# Nanobody substitutions at an FtsQ interface

An arginine projects from a strand of the cell division protein FtsQ from Hymenobacteraceae, in a site that also offers hydrophobic side chains, histidines and exposed backbone. The starting nanobody meets this arginine with CDR3 and covers the rest of the site with all three CDRs and its framework.

Target sequence: MLTRNGVQPLIGTKKGEIDLKRLEMRIKSHKFVREAQVSRDLEGNINVFIQQNRPIARVLSATKDVYLDEEGNQLPLSQLYTAHVIPVTIDAALTSGTKTFFQDSVGVPYLHLLKFIEKDPFWGAQLAHMHIDGKGKVSFLTQVGDQQIEIGKPARFEEKLRKLFIFYREVLPVTGWEKYSRLNVEYKDQIICE

Starting nanobody: EVQLLESGGGEVQPGGSLRLSCAASGFTISGYFMSWYRQAPGKQREWVSVIRTERQPLYAESVKGRFTISRDNAKNTLYLQMSSLRAEDTAVYYCTSLSRSGGLGSGGGDYWGQGTLVTVKP

This is the structural model for those sequences.
């Protein structure tokens, strides 16, 4: 990826040789560092390239909670840092908690949905919990209005969420934000409200 | 200090009922999604149910229709009413908290109680 390169030269480096491989390994040991490369240019400057993992969700698994980054990698939780991201639960019938679920063909559509939610200012704020049931269907709990949103499988999630956004913008202000407890947008051209 | 204390486990015959409680201290549960998990002998821990308000409970397919999650915000307590119990429901049951900001524990972990054992006789 050409757009996320970070170069951070070490200012004030002492004369003599620095073990660049050891320095690279130390940088890579940090929990949110995905890649690091350390090199010396012809002028003797040390150049550091760092690519960071950015958490987009928190997946609650059988043995431990992990963060999920935008590439589908699992990252450990930290005593020093808490990411403000949507929690995700997955029914055991769908997966037994494989570390690669969000990178496999079955799970990649859910990763794409999570990336969309993280970037969308409205849905990122409104969707407070995502659940994937044993049949692979997605539901959310909301921050405002105490709704359960059901979208079915993640296919065409942008269309489903766009339709629901219009409903939030045009209908709920008139009827009341807490009028409905369940909103289903799984099916084309309709929203089922209960 | 944040604590979650489960109680109400015990031995029960198949088809029987139990009510589990999870008393919270050190925080107010009314603003959190509260959950139950369980771990059967020799198996990985699995999600059972989650609730923020009584209107929006979600259940694992294996317990839907038999278990009811509820909360009493005045008592700061989460409940799991279990009925029509089966041998496969035998497990240690844990309550947890869920928040968008990484849970109750400092440094990004949800807090977990020590659990309460439910045994359904074969």
């Amino acid at each position: 990826m050409l757009t996320r390169n970070g170069v951070q030269p070490l200012i004030g480096t002492k004369k003599g040789e620095i073990d660049l491989k050891r320095l690279e390994m130390r940088i890579k040991s940090h929990k949110f560092v995905r890649e690091a490369q350390v090199s010396r240019d012809l002028e003797g400057n040390i150049n550091v390239f760092i690519q960071q993992n950015r958490p987009i969700a928190r997946v609650l698994s059988a043995t431990k909670d992990v963060y999920l980054d935008e590439e589908g990698n699992q990252l450990p939780l930290s005593q020093l840092y808490t990411a403000h991201v949507i929690p995700v639960t997955i029914d055991a019938a769908l997966t037994s908690g494989t570390k690669t679920f969000f990178q496999d063909s079955v799970g990649v559509p859910y990763l794409h949905l999570l990336k969309f939610i993280e970037k969308d200012p409205f849905w990122g704020a409104q969707l407070a919990h995502m659940h994937i049931d044993g049949k692979g269907k997605v539901s959310f709990l909301t921050q405002v209005g105490d709704q359960q949103i059901e979208i079915g499988k993640p296919a065409r999630f942008e269309e489903k969420l766009r339709k629901l956004f219009i409903f939030y913008r045009e209908v709920l202000p008139v009827t009341g934000w807490e009028k409905y407890s369940r909103l289903n947008v799984e099916y084309k051209d309709q929203i089922i409200c209960e | 200090e944040v604590q979650l204390l489960e109680s109400g486990g015990g031995e029960v015959q198949p088809g029987g009922s139990l009510r589990l409680s999870c008393a919270a201290s050190g925080f107010t549960i009314s603003g959190y999604f509260m959950s139950w998990y369980r771990q059967a002998p020799g198996k990985q821990r699995e999600w059972v149910s989650v609730i923020r308000t009584e209107r929006q409970p979600l259940y694992a397919e294996s317990v839907k229709g038999r278990f009811t999650i509820s909360r009493d915000n005045a008592k700061n307590t989460l409940y799991l009413q279990m009925s029509s119990l089966r041998a496969e429901d035998t497990a240690v049951y844990y309550c947890t908290s869920l928040s968008r900001s990484g849970g109750l524990g400092s440094g990004g972990g949800d807090y977990w109680g020590q659990g309460t054992l439910v045994t359904v006789k074969p």

All structures here are modelled, and every outcome is a prediction drawn from those models rather than a measurement. Numbering runs sequentially along each chain, not by an antibody scheme. Each trial modifies the incumbent, the best design so far, and is compared with it.

## CDR1 and the base of CDR3

The first trial, F33I in CDR1, is predicted to strengthen binding greatly. Phe33 lies against target Ala128, His129 and Leu141, whereas Ile33 keeps only Ala128. Elsewhere, binder Arg55 gains contacts with target Gly145 and Asp146, and the backbone of binder Ser99 hydrogen-bonds to target Arg58. The smaller side chain may let the neighboring loops settle closer. F33I is carried forward.

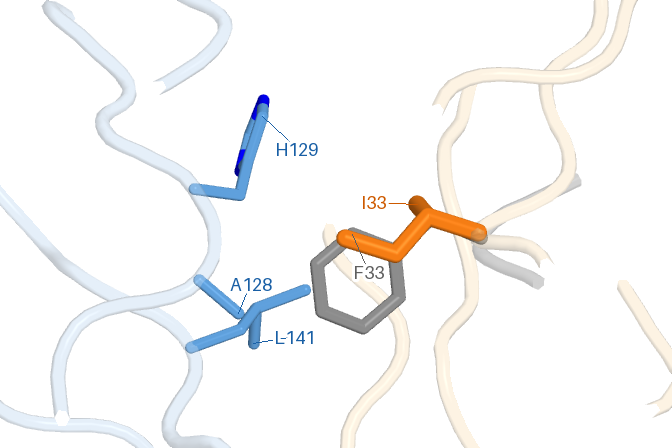
F33I, with the old side chain in gray, the new one in orange and target Ala128, His129 and Leu141 in blue. The close-ups each come from a single predicted structure, whose polar contacts are dashed; the discussion ignores those that don't recur across predictions.

With L98W/S99F in CDR3, computed binding goes down sharply. Trp98 spreads beyond leucine's partner, target Leu60, onto Arg58 and Pro87, while Phe99 trades the bond to target Arg58 for contact with His84. Binder Arg100 loses its backbone pairing with target Val85, suggesting that the added bulk displaces the loop.

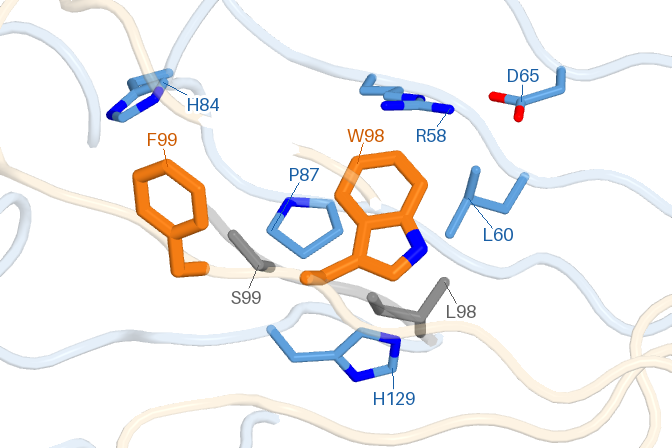
L98W/S99F near target Arg58, Leu60, His84 and Pro87.

## CDR2 and CDR3 against the target backbone

R55P in CDR2 ranks far lower. Arg55 forms a salt bridge with target Asp146 and hydrogen-bonds to the target backbone at Gly145, Glu178 and Tyr180. Proline, which has neither a charge nor a hydrogen-bond donor, makes no lasting contact.

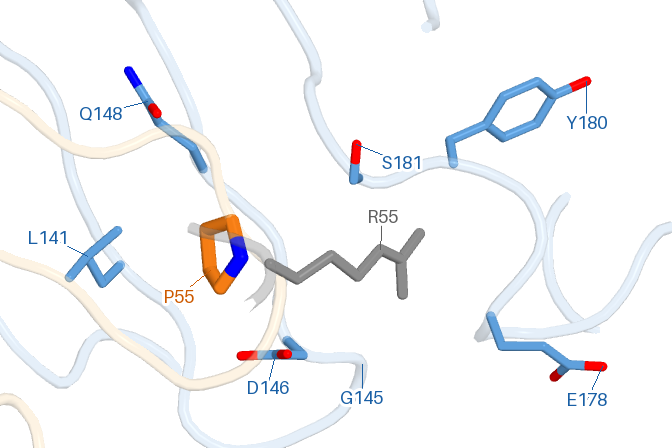
R55P near target Gly145, Asp146, Glu178 and Tyr180.

The nearby substitution T53P is predicted to be strongly deleterious. Thr53 rests against target Asp146 and hydrogen-bonds to it, but the variant cannot be placed reliably. Proline removes the hydroxyl and may also distort CDR2.

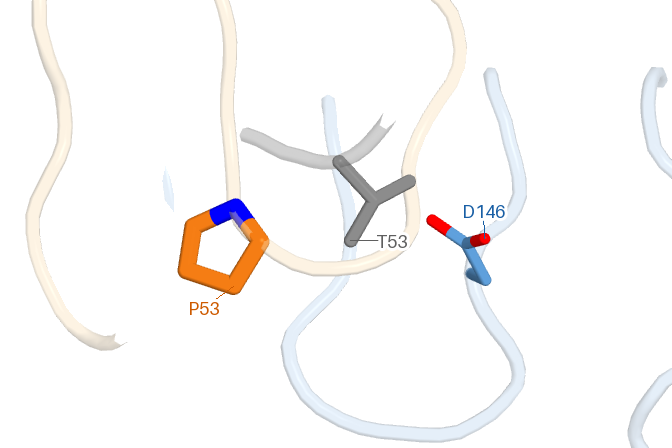
T53P, laid onto the earlier design's pose, beside target Asp146.

R52T/L58Q, also in CDR2, is predicted to weaken binding substantially. Arg52 hydrogen-bonds to target Gln143 and the Thr142 backbone, whereas the shorter Thr52 only rests on target Leu141. Binder Leu58 covers target His131, Leu141 and Gln148; glutamine keeps Leu141 and bonds to target Ser139. The nanobody shifts, and its Thr53 leaves target Asp146.

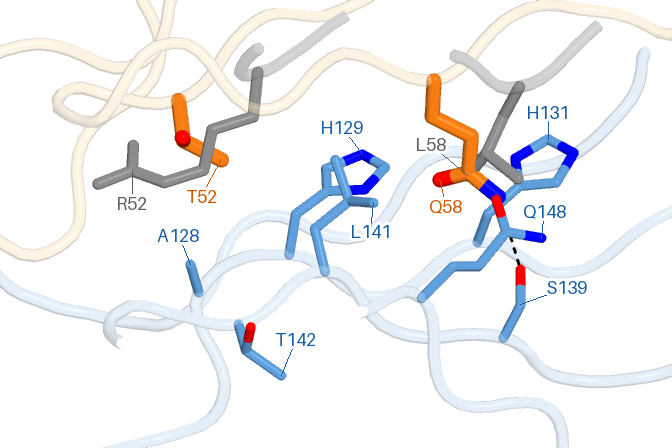
R52T/L58Q near target His131, Ser139, Leu141 and Thr142.

In CDR3, R100V/G109W ranks far below the incumbent. Arg100 pairs its backbone with target Val85 and bonds to the target backbone at Gly124 and Leu127, while Gly109 grazes target Asp65 and Leu77. The variant has no dependable pose, which could reflect lost arginine bonds, crowding by tryptophan or both.

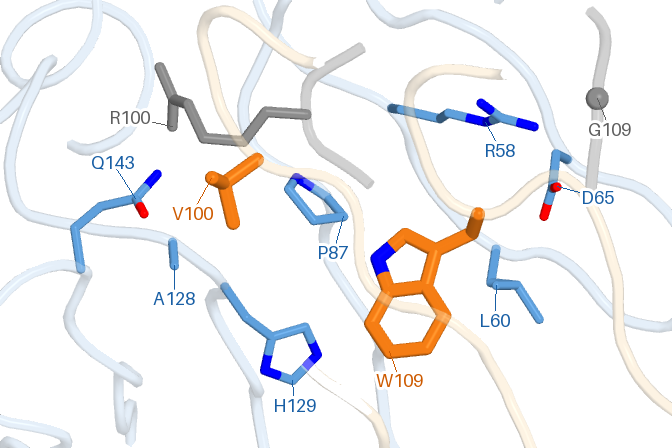
R100V/G109W near target Arg58, Asp65, Pro87 and Ala128.

R52T alone sends computed binding steeply down. The model no longer settles on a placement, plausibly because threonine cannot reach target Thr142 and Gln143 as arginine does. This substitution is thus enough for a large predicted loss without L58Q.

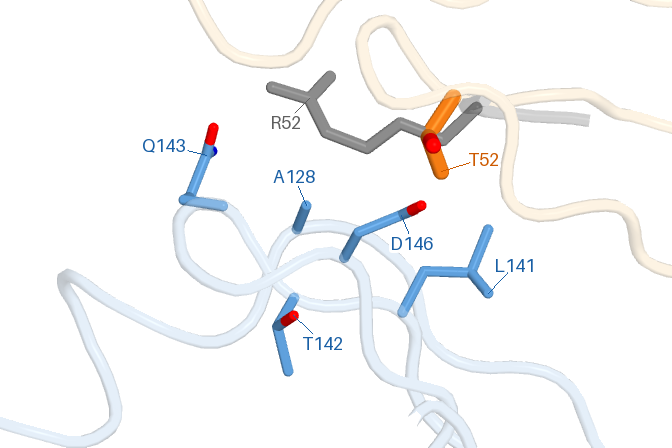
R52T near target Leu141, Thr142 and Gln143.

The CDR2 pair V50W/L58H is predicted to be highly deleterious. Val50 sits at the edge of contact with target His129 and Leu141, where tryptophan may not fit, and histidine makes the packing residue at binder position 58 more polar. With no reliable complex, the contacts cannot show which matters.

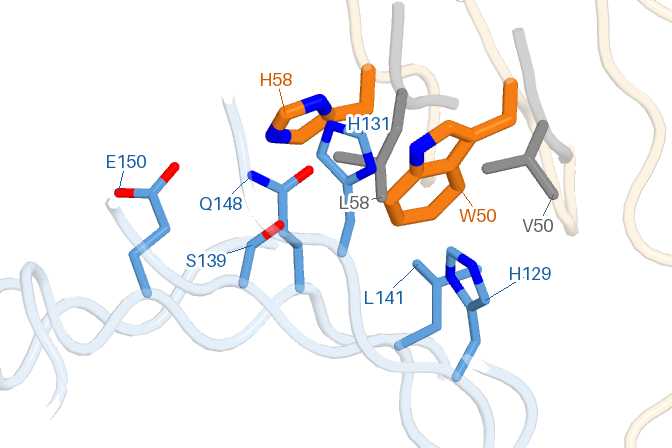
V50W/L58H near target His129, His131, Leu141 and Gln148.

## CDR3 around target Arg58 and Val85

S99N/G103N/G108S raises computed binding. Asn99 keeps serine's backbone bond to target Arg58. Where the glycines made only glancing contact, Asn103 hydrogen-bonds to that arginine and Ser108 lies against target Gln79. Binder Arg52 also gains a salt bridge with target Asp146. Modest polar side chains appear to suit this polar patch, although none can be credited individually. All three enter the incumbent.

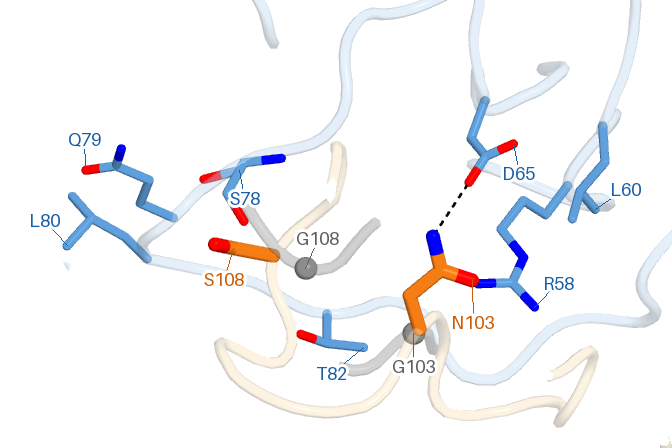
G103N and G108S near target Arg58, Gln79 and Thr82.

I33L/R100E/G109A, spanning CDR1 and CDR3, ranks much lower. In the incumbent, Ile33 touches target Ala128, Gly109 skims the surface, and Arg100 lies along target Val85 to Pro87. The variant's placement is uncertain. Glutamate cannot donate arginine's hydrogen bonds to target Gly124 and Leu127, a plausible cause that this trial does not isolate.

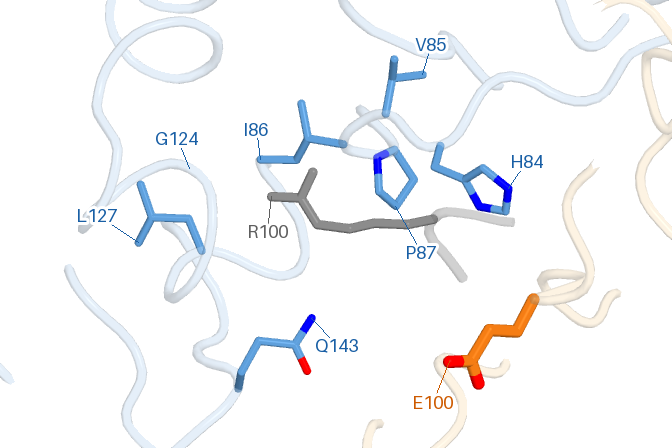
R100E, laid onto the earlier design's pose, near target Val85, Gly124 and Leu127.

N99I is predicted to weaken binding. Isoleucine leans on target Arg58 and Thr82 but gives up the backbone bond to Arg58, and binder Arg100 loses its pairing with target Val85. A branched hydrophobic residue here may pull CDR3 out of line.

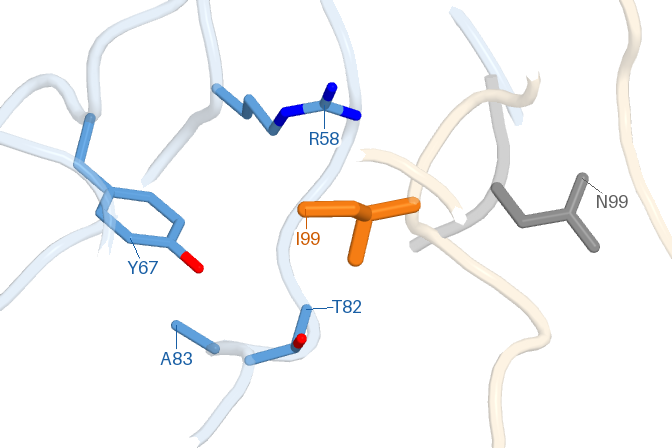
N99I near target Arg58 and Thr82.

Computed binding falls a long way with L98N/S101L. Leu98 covers target Leu60 and Pro87, a nonpolar patch that asparagine scarcely engages. Ser101 touches target His84, whereas Leu101 moves onto target Val85, Ile86 and Ala128, with a backbone bond to Gln143. The Val85 pairing disappears, as do framework contacts from binder Tyr37 and Gln44, so the new packing seems to come at the expense of the wider fit.

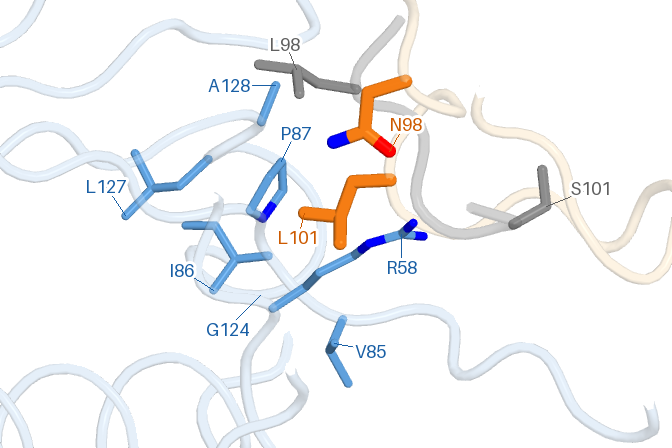
L98N/S101L, with the old binder laid onto the new pose, near target Val85, Ile86, Pro87 and Ala128.

## CDR2 along the target strands, and the CDR3 flank

R52K/N99S is predicted to be beneficial. Lys52 keeps the bond to the target Thr142 backbone and the contact with Gln143, loses the salt bridge to target Asp146, and adds packing against target Ala128 and Leu141. Its flexible chain may fit this partly nonpolar spot better. The restored Ser99 only brushes target Arg58, to which Asn99 bonded. Their effects are not separated, and both are carried forward.

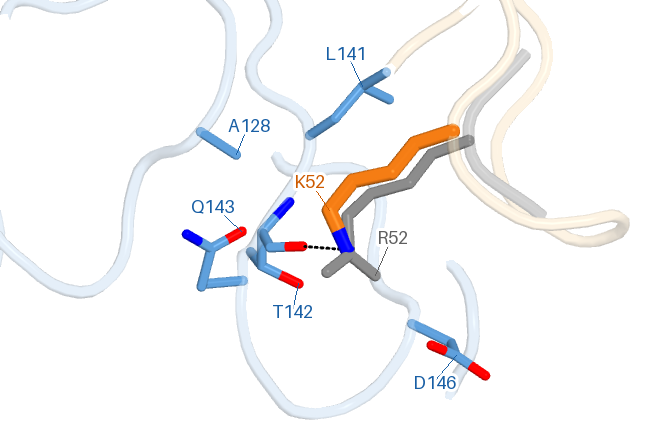
R52K near target Ala128, Leu141, Thr142 and Gln143.

V50Q ranks far lower. Glutamine turns valine's marginal contact with target His129 into packing and a hydrogen bond. However, binder Ile33 leaves target Ala128, binder Tyr37 leaves target Leu60, and CDR3 loses its pairing with target Val85. A larger residue here may prop the surfaces apart, consistent with the trial containing V50W.

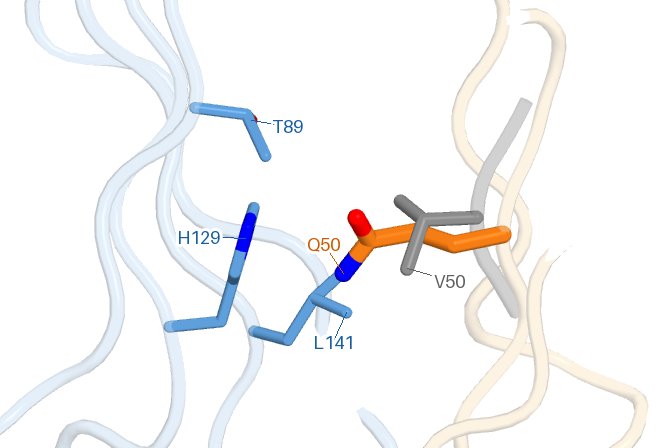
V50Q near target Thr89, His129 and Leu141.

For K52E/N103D/D110W, across CDR2 and CDR3, the prediction is much weaker binding. The substitutions reverse the charge facing the target Thr142 backbone, add an acid where Asn103 now just grazes target Thr82, and remove the Asp110 salt bridge to target Arg58. No trustworthy pose emerges, and any of the three could contribute.

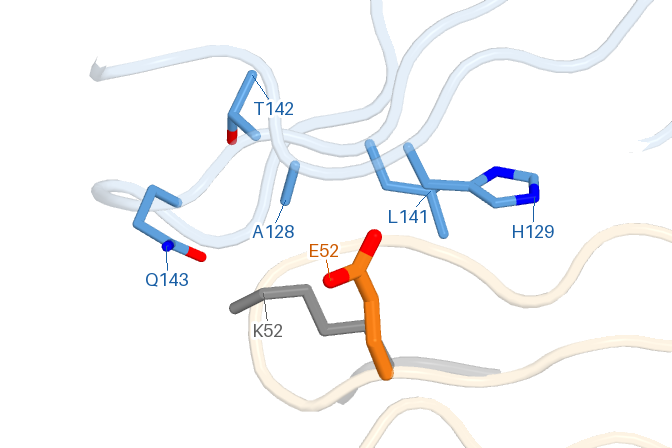
K52E, laid onto the earlier design's pose, near target Leu141, Thr142 and Gln143.

With P57I in CDR2, computed binding goes up. Pro57 hardly reaches target Gln148, whereas the backbones of both Ile57 and binder Arg55 hydrogen-bond to it. Binder Leu98 also gains contact with target Pro87. Removing proline frees a backbone amide and relaxes the loop, which may matter more than the isoleucine side chain. P57I joins the incumbent.

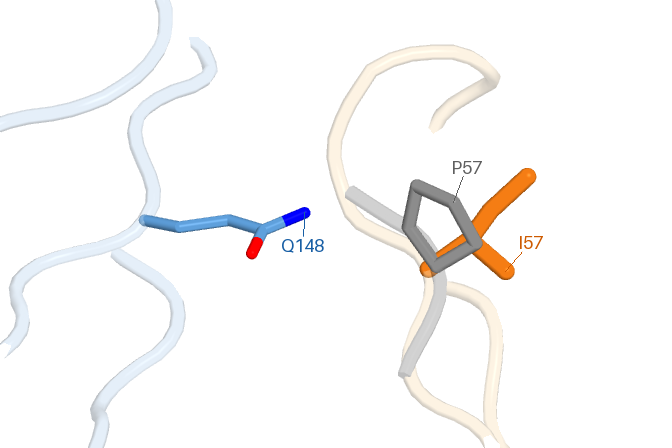
P57I beside target Gln148.

S99G in CDR3 is predicted to be neutral. Ser99 lies loosely by target Arg58, Val85 and Pro87, and glycine makes a backbone bond to Arg58. The contacts do not explain why this brings no gain. The incumbent keeps serine.

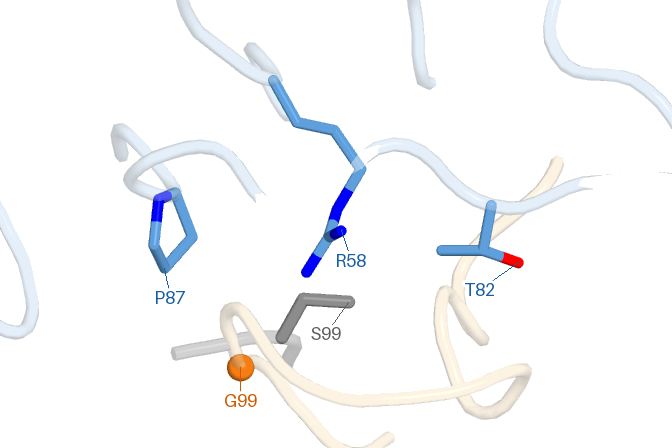
S99G near target Arg58, Thr82 and Pro87.

## The whole interface

The best design carries F33I/R52K/P57I/G103N/G108S. It ranks far above the start, and its interface is predicted with confidence.

Final sequence: EVQLLESGGGEVQPGGSLRLSCAASGFTISGYIMSWYRQAPGKQREWVSVIKTERQILYAESVKGRFTISRDNAKNTLYLQMSSLRAEDTAVYYCTSLSRSGNLGSGSGDYWGQGTLVTVKP

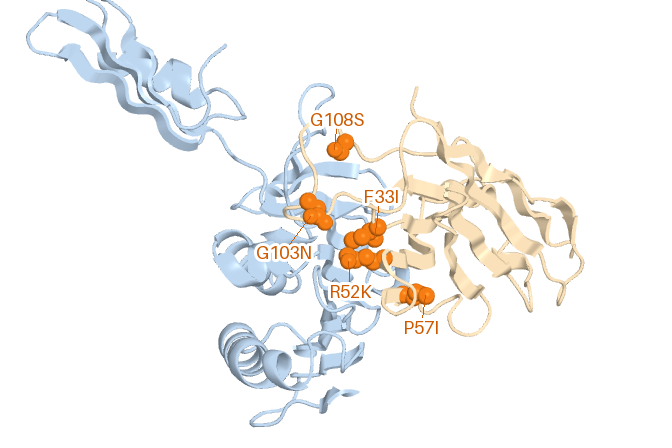
The final complex, with the target in pale blue, the binder in pale orange and side chains that differ from the start as orange spheres.

The predictions favor a CDR2 rich in hydrogen bonds to the target backbone. That means long, positive side chains at binder positions 52 and 55, Thr53 against target Asp146, and a backbone at 57 free to meet target Gln148. Binder Gln56, never varied, bonds to target Thr142 and Gln147.

For packing, they favor moderate hydrophobic size: binder Ile33 on target Ala128, binder Leu58 on target His131 and Leu141, and binder Leu98 on target Leu60 and Pro87, flanked by framework Tyr37 and Trp47. In CDR3 they favor Asp110 opposite target Arg58, a small or polar residue at 99, and modest polar residues at 103 and 108. Keeping Arg100 also looks prudent, as several lower-ranked variants lose its pairing with target Val85, although it is not among the final model's main contacts. Binder positions 58, 98, 100, 103, 108 and 110 are varied only in combination, so those preferences are tentative.

The predictions disfavor proline at binder positions 53, 55 and 57, a short or acidic residue at 52, and added bulk at 50 or 99, even where that bulk makes new contacts.